Side-chain swaps in a minibinder against heme oxygenase

The target is heme oxygenase from Planctomycetia.

Target sequence: MIMPRLKEATRPHHDAIETRIDVFRMGRTIEGYRRVLERFLGYYEPVEEAFGRTSGWEATGLDPDERRKAPLLKADLLALGLDNEAIAALPRCRDLPSLTGLAEAFGAMYVLEGATLGGQYIRKSVASEFGIGPDSGCAFFSSYGDRVGPMWKAFGAALTDYATTPEIEDAVIRSAIETFEAINGWFAADV

Starting binder sequence: MKKKYNFDLTRDNILRFLKLVSLYPDDDEVLEFLKFISSSDDDSDVEEINKRFNKLLEKYLEK

Every structure and outcome here is a computed prediction, and none is a laboratory measurement.

The first candidate makes the swap Leu23Glu in the binder's first helix, where leucine forms a backbone hydrogen bond to target Lys7. The swap is predicted to strengthen binding. Glutamate keeps that bond and adds a salt bridge to target Arg11, so the likely gain comes from placing an acid beside a basic patch. Elsewhere, binder Asp41 pairs with target Arg123. This candidate becomes the reference, the best design so far, on which new swaps are made and judged.

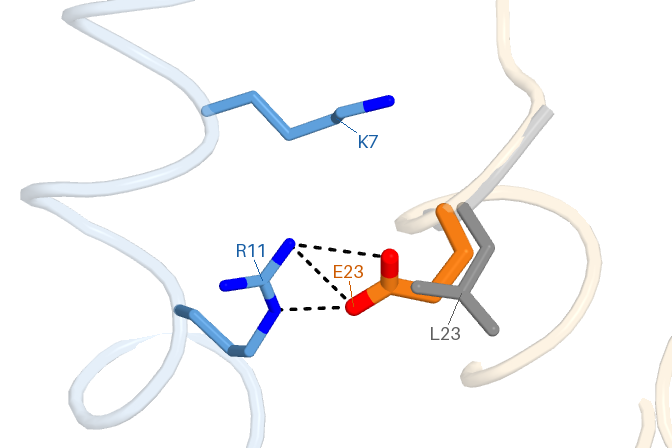
Leu23Glu beside target Lys7 and Arg11, with the old side chain gray, the new one orange and target residues blue. Throughout, dashed lines are the polar contacts of just the one model drawn; the text counts only contacts that most of the models share.

The next candidate combines Leu18Ala, Pro25Phe, Leu34Phe and Lys35Ala. Leu18 rests on target Glu18 and Gly118, Pro25 on target Trp152, Leu34 on target Leu117 and Gln120, and Lys35 on target Asp146. The candidate is predicted to bind far worse and is dropped. It has no reliable placement on the target, so its contacts cannot be read. Trimming some side chains while enlarging others may spoil the fit.

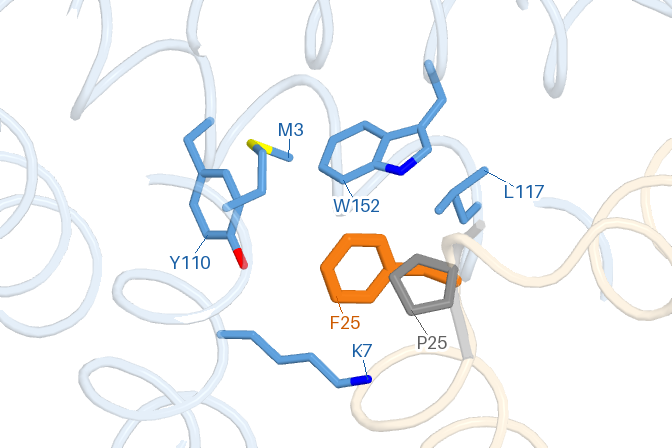
Pro25Phe with target Lys7, Leu117 and Trp152.

Arg11Leu changes a binder arginine that lies against target Phe24. This swap is expected to hurt greatly, and the reference stands. No dependable bound arrangement emerges. Although leucine looks a natural partner for an aromatic ring, the position may need a charged or polar tip that can face water or nearby target charges.

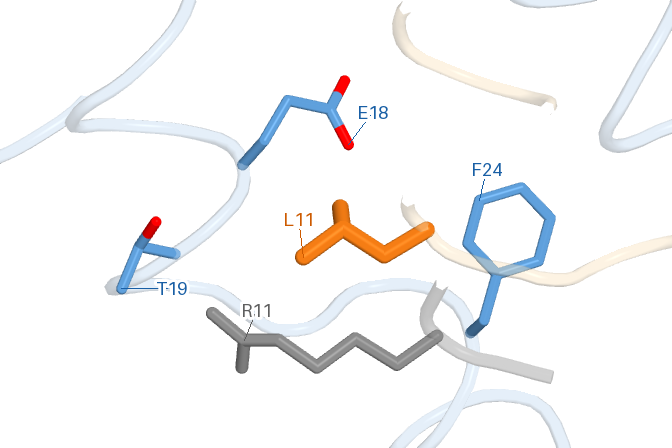
Arg11Leu with target Glu18, Thr19 and Phe24.

Asp41Thr replaces the binder loop residue that forms a salt bridge with target Arg123. Predicted binding is about the same, and the swap is not kept. Threonine makes no lasting contact, but binder Leu15 now meets target Glu18 and binder Ser40 hydrogen bonds to target Lys124. Either the bridge is worth little or these contacts make up for it.

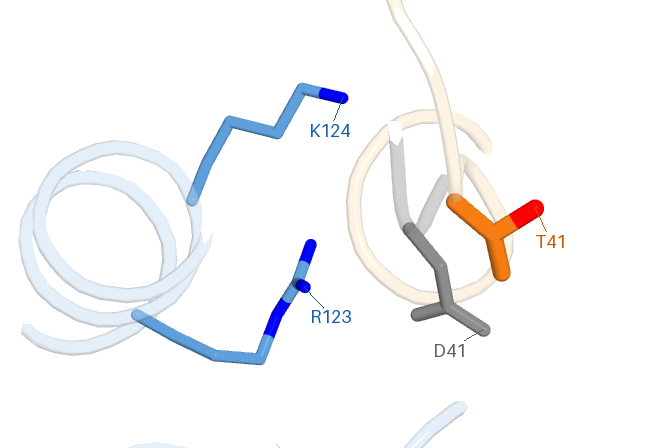
Asp41Thr with target Arg123 and Lys124.

Leu18Lys, Ser22Ala, Pro25Lys and Asp41Leu come together. In the reference, Leu18 touches target Glu18 and Gly118, Ser22 target His14, Pro25 target Trp152, and Asp41 target Arg123. The set is predicted to weaken binding sharply and is discarded. The binder's position becomes uncertain. Lysines at sites of nonpolar packing could be responsible, since burying a charge is costly, but no swap is tested alone.

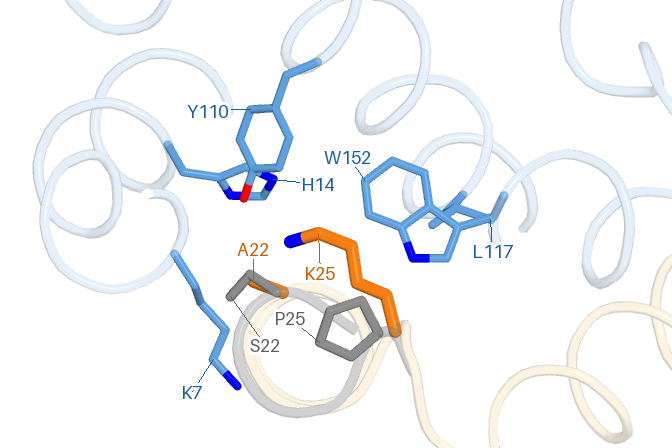
Pro25Lys and Ser22Ala with target Lys7, His14 and Trp152.

Another candidate carries Phe17Trp, Glu23Leu, Asp26Asn and Ile49Lys. Phe17 sits against target Gly118 and Tyr121, Glu23 pairs with target Arg11, Asp26 hydrogen bonds to target Trp152, and Ile49 grazes target Lys124. It is predicted to bind worse, so the reference is unchanged. Trp17 adds a hydrogen bond to the backbone of target Leu117, and Asn26 preserves the bond that aspartate made. However, Leu23 gives up the salt bridge and Lys49 brings a positive charge near target Lys124, which suggests an electrostatic cost.

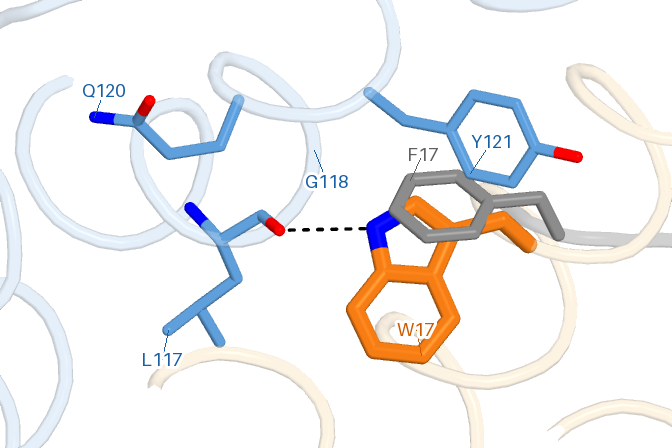
Phe17Trp with target Leu117, Gly118, Gln120 and Tyr121.

Next come Phe7Met, Asn13Tyr, Ile14Val and Glu23Trp. Phe7 contacts target Tyr121 and Lys124, Asn13 just reaches that tyrosine, Ile14 lies against it and target Val23, and Glu23 bridges to target Arg11. These swaps are expected to hurt badly and are left behind. No trustworthy complex is predicted, perhaps because packing around the tyrosine thins while the salt bridge is also removed.

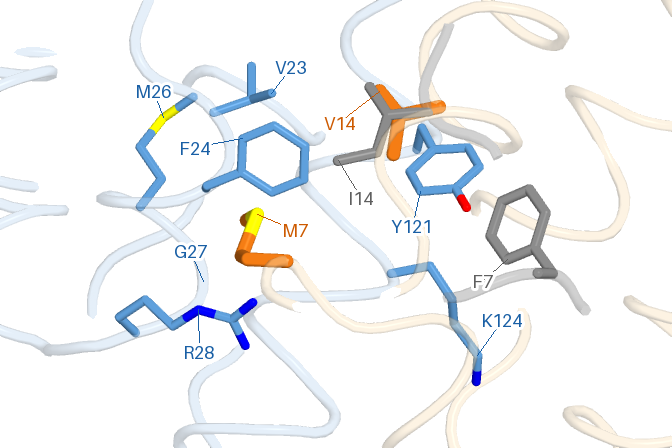
Phe7Met and Ile14Val, overlaid on the reference's pose, with target Val23, Phe24, Tyr121 and Lys124.

The following candidate joins Ile14Phe to Ile37Leu, Ser38Ala and Ser39Val in the second helix. Ile14 touches target Val23 and Tyr121, while Ile37 touches target Gln120 and makes a backbone hydrogen bond to target Arg123. Ser38 only brushes the surface around target Asp146, and Ser39 has no regular partner. The candidate is predicted to bind better and becomes the reference.

Phe14 keeps the old neighbors and also reaches target Phe24 and Ile122. Leu37 shifts onto target Lys124, and Ala38 and Val39 settle against target Asp146. Binder Ser40 and Asp42 gain a hydrogen bond and a salt bridge, respectively, to target Lys124, while binder Asp41 loses its bridge. Fuller packing by both helices is a plausible explanation, though the credit belongs to the group.

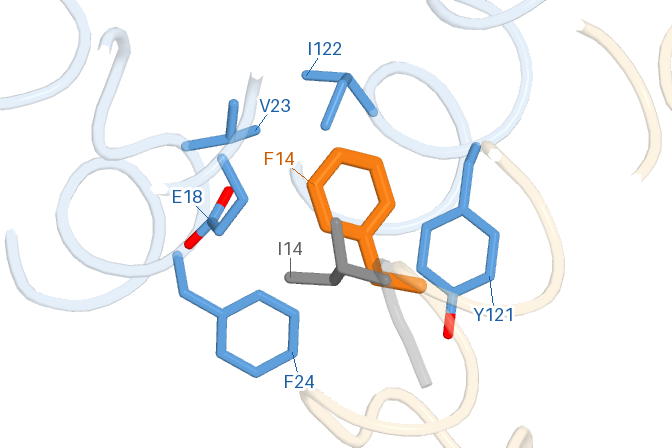
Ile14Phe with target Val23, Phe24, Tyr121 and Ile122.

Tyr5Leu, Lys19Leu, Glu23Tyr and Leu31Phe are tried on this new reference. Tyr5 has no consistent contact, Lys19 pairs with target Asp15 but lies near the like charge of target Arg11, Glu23 pairs with that arginine, and Leu31 rests on target Gly149 and Lys153. Binding is predicted to weaken greatly, and none is retained. The binder finds no well-defined position. Losing the salt bridges may outweigh any relief of repulsion, and Phe31 may be too bulky for its site.

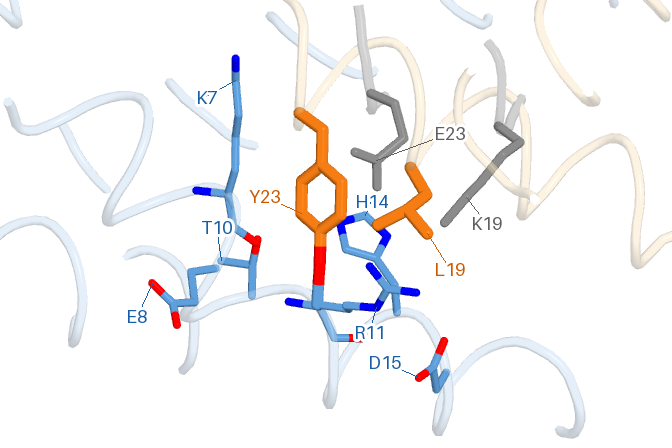
Glu23Tyr and Lys19Leu with target Lys7, Arg11, His14 and Asp15.

Leu9Phe, Phe17Met, Leu18Met and Lys35Glu form the next set. Leu9 contacts target Tyr121 and Ser125, and Phe17 target Gly118 and Tyr121. Leu18 by now only skims target Ile17 and Gly118, as Lys35 does target Asp146. Together the swaps are expected to help, and all pass into the reference.

Phe9 extends along the target helix to Lys124 and Ser128. Met17 stays on target Tyr121, and Met18 fits against target Glu18, Gly118 and Tyr121. Glu35 lies against target Asp146 and hydrogen bonds to the backbone of target Gly149, while binder Arg11 gains a salt bridge to target Asp22. A broad ring and flexible methionines probably enclose the tyrosine more closely, although their effect cannot be separated from that of Glu35.

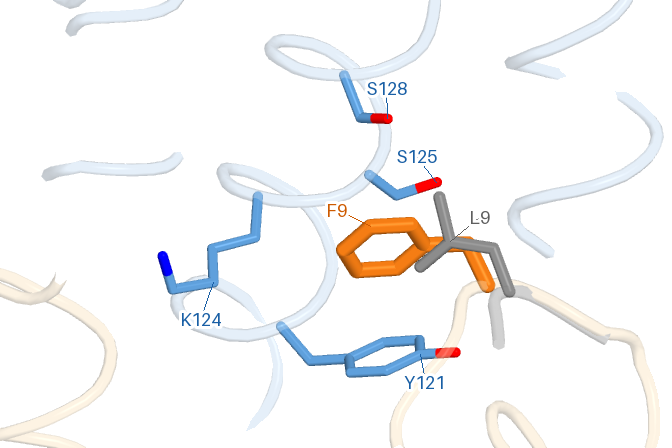
Leu9Phe with target Tyr121, Lys124, Ser125 and Ser128.

A further candidate has Val21Ile, Leu34Gln, Glu35Gly and Asp41Ala. Val21 and Leu34 share target Leu117, with Leu34 also on target Gln120. Glu35 engages target Asp146 and Gly149, and Asp41 lightly touches target Lys124. This candidate is predicted to bind worse and is set aside. Ile21 and Ala41 behave much like their predecessors, but Gln34 and Gly35 make only glancing contact. The second helix seems to lose its grip, and glycine may also make it less stable.

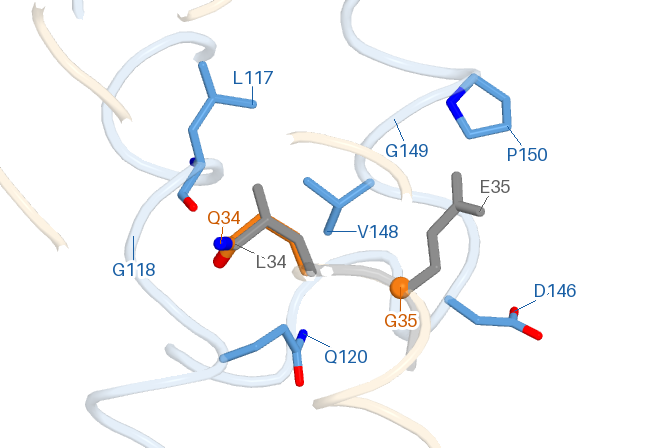
Leu34Gln and Glu35Gly with target Leu117, Gln120, Asp146 and Gly149.

Met17Val, Leu34Asn, Glu35Tyr and Ala38Gln alter much the same region. Met17 lies on target Tyr121, Leu34 on target Leu117 and Gln120, and Ala38 on target Gly145 and Asp146, while Glu35 bonds to target Gly149. The combination is predicted to weaken binding by a wide margin, so the reference holds. Val17 keeps its contact and Gln38 adds target Gln120. Asn34 trades packing for a hydrogen bond to the backbone of target Leu117, and Tyr35 loses the bond that glutamate made. A polar contact may be a poor substitute for leucine's hydrophobic cover.

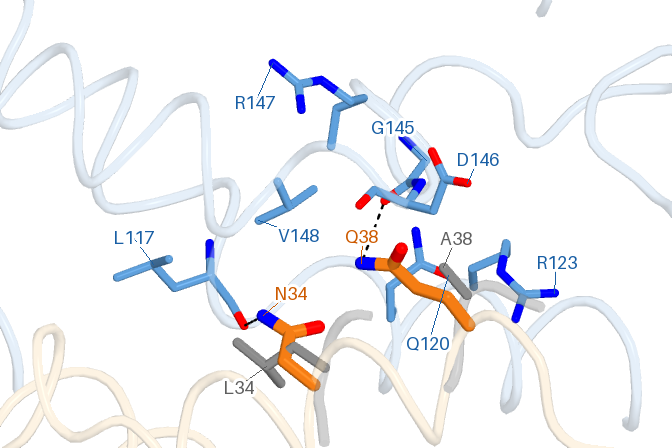
Ala38Gln and Leu34Asn with target Leu117, Gln120, Gly145 and Asp146.

Phe53Leu changes a residue in the binder's third helix that has no persistent contact with the target. It is expected to hurt and is not adopted. Leucine makes no such contact either, so the interface does not explain the result. The larger ring may support the binder's own fold.

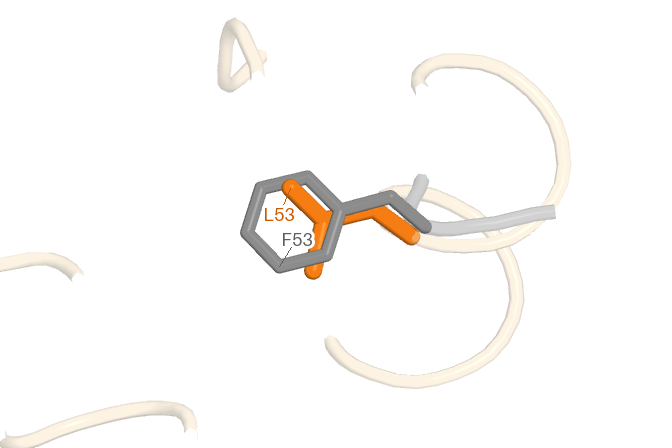
Phe53Leu, with no target residue near enough to draw.

Phe9Ala, Phe14Trp, Glu23Leu and Leu31Ala follow. Phe9 spans the target helix from Tyr121 to Ser128, Phe14 meets target Tyr121 and Ile122, Glu23 pairs with target Arg11, and Leu31 touches target Gly149, Trp152 and Lys153. The resulting design is predicted to bind much worse and is dropped. It cannot be placed on the target with any certainty, plausibly because several separate anchors are disturbed at once.

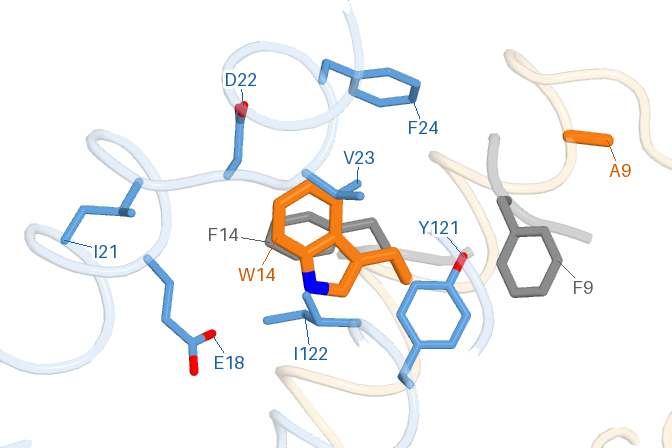
Phe14Trp and Phe9Ala, overlaid on the reference's pose, with target Val23, Phe24, Tyr121 and Ile122.

Asp12Gln removes a charge from a first-helix residue with no stable target partner. Predicted binding is essentially unchanged, and Asp12 stays. Glutamine finds no partner either, as would suit a position facing solvent.

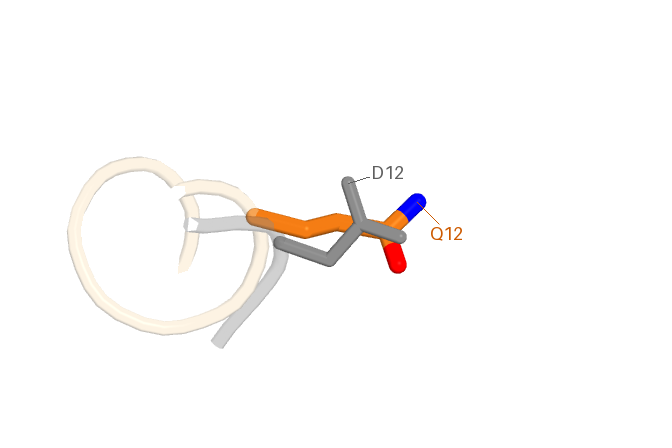
Asp12Gln, with no target residue within drawing range.

Phe7Asn, Asn13Met, Glu23Leu and Leu34Glu are made together. Phe7 lies against target Tyr121 and Lys124, Asn13 grazes the tyrosine, Glu23 bridges to target Arg11, and Leu34 covers target Leu117 and Gln120. The swaps are expected to hurt severely and are not carried forward. Glu34 hydrogen bonds to the target backbone from Gly118 to Gln120. Yet Asn7 and Met13 make no lasting contact, the salt bridge disappears, and binder Asp8 and Phe9 let go of target Tyr121. The new bonds apparently cannot repay these losses.

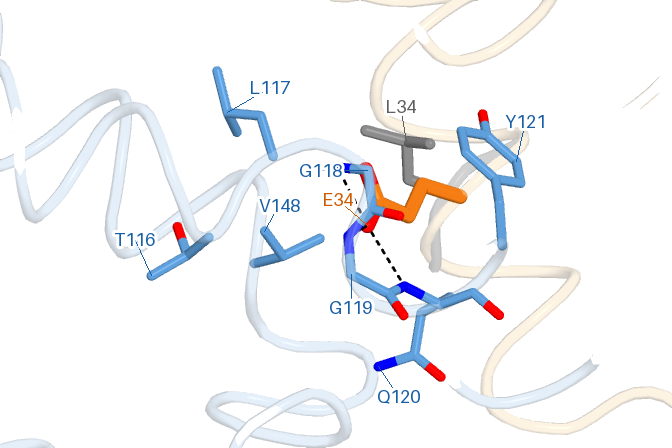
Leu34Glu with target Leu117, Gly118, Gly119, Gln120 and Val148.

Arg11Glu reverses the charge of the binder residue that pairs with target Asp22 and leans on target Phe24. It is predicted to make little difference, and the reference keeps arginine. Glutamate still touches target Phe24, adds target Ile21 and forms a salt bridge with target Arg25. Either charge can find a partner here, which may explain why glutamate is tolerated whereas leucine, on an earlier reference, is not.

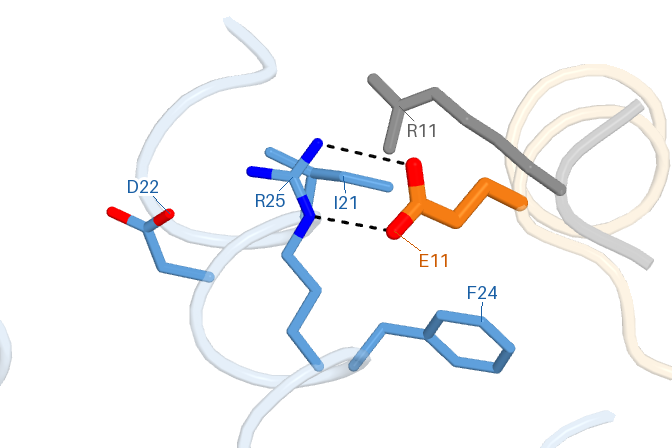
Arg11Glu with target Ile21, Asp22, Phe24 and Arg25.

The best design overall carries Leu9Phe, Ile14Phe, Phe17Met, Leu18Met, Leu23Glu, Lys35Glu, Ile37Leu, Ser38Ala and Ser39Val. It is predicted to bind far better than the starting design, with a confidently modelled interface.

Final binder sequence: MKKKYNFDFTRDNFLRMMKLVSEYPDDDEVLEFLEFLAVSDDDSDVEEINKRFNKLLEKYLEK

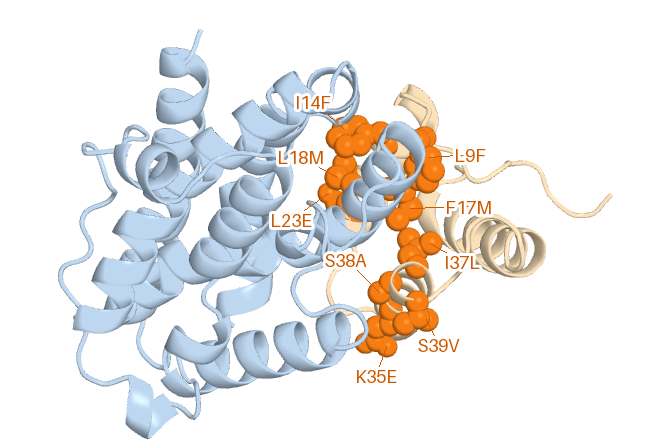
The final complex, with the target pale blue, the binder pale orange and side chains that differ from the start as orange spheres.

The predictions favor a binder that surrounds target Tyr121 with large nonpolar side chains: phenylalanine at binder positions 7, 9 and 14, and methionine at 17 and 18. They also favor aliphatic Val21 and Leu34 over target Leu117, Pro25 and Leu31 against target Trp152, and compact Ala38 and Val39 beside target Asp146. Most of these preferences come from grouped swaps, so they describe a combination more securely than any single residue.

Around this packing, the predictions favor polar groups with matching partners. The clearest is binder Glu23 opposite target Arg11. In the final design, binder Glu35 also bonds to the backbone of target Gly149, and binder Ser40 and Asp42 hold target Lys124. Binder position 11 accepts arginine or glutamate, and positions 12 and 41 tolerate a neutral polar replacement. The predictions argue against leucine at binder position 11, against shrinking binder Phe53, and against combinations that remove the acid at 23, put a polar residue at 34 or strip the aromatic cover from target Tyr121.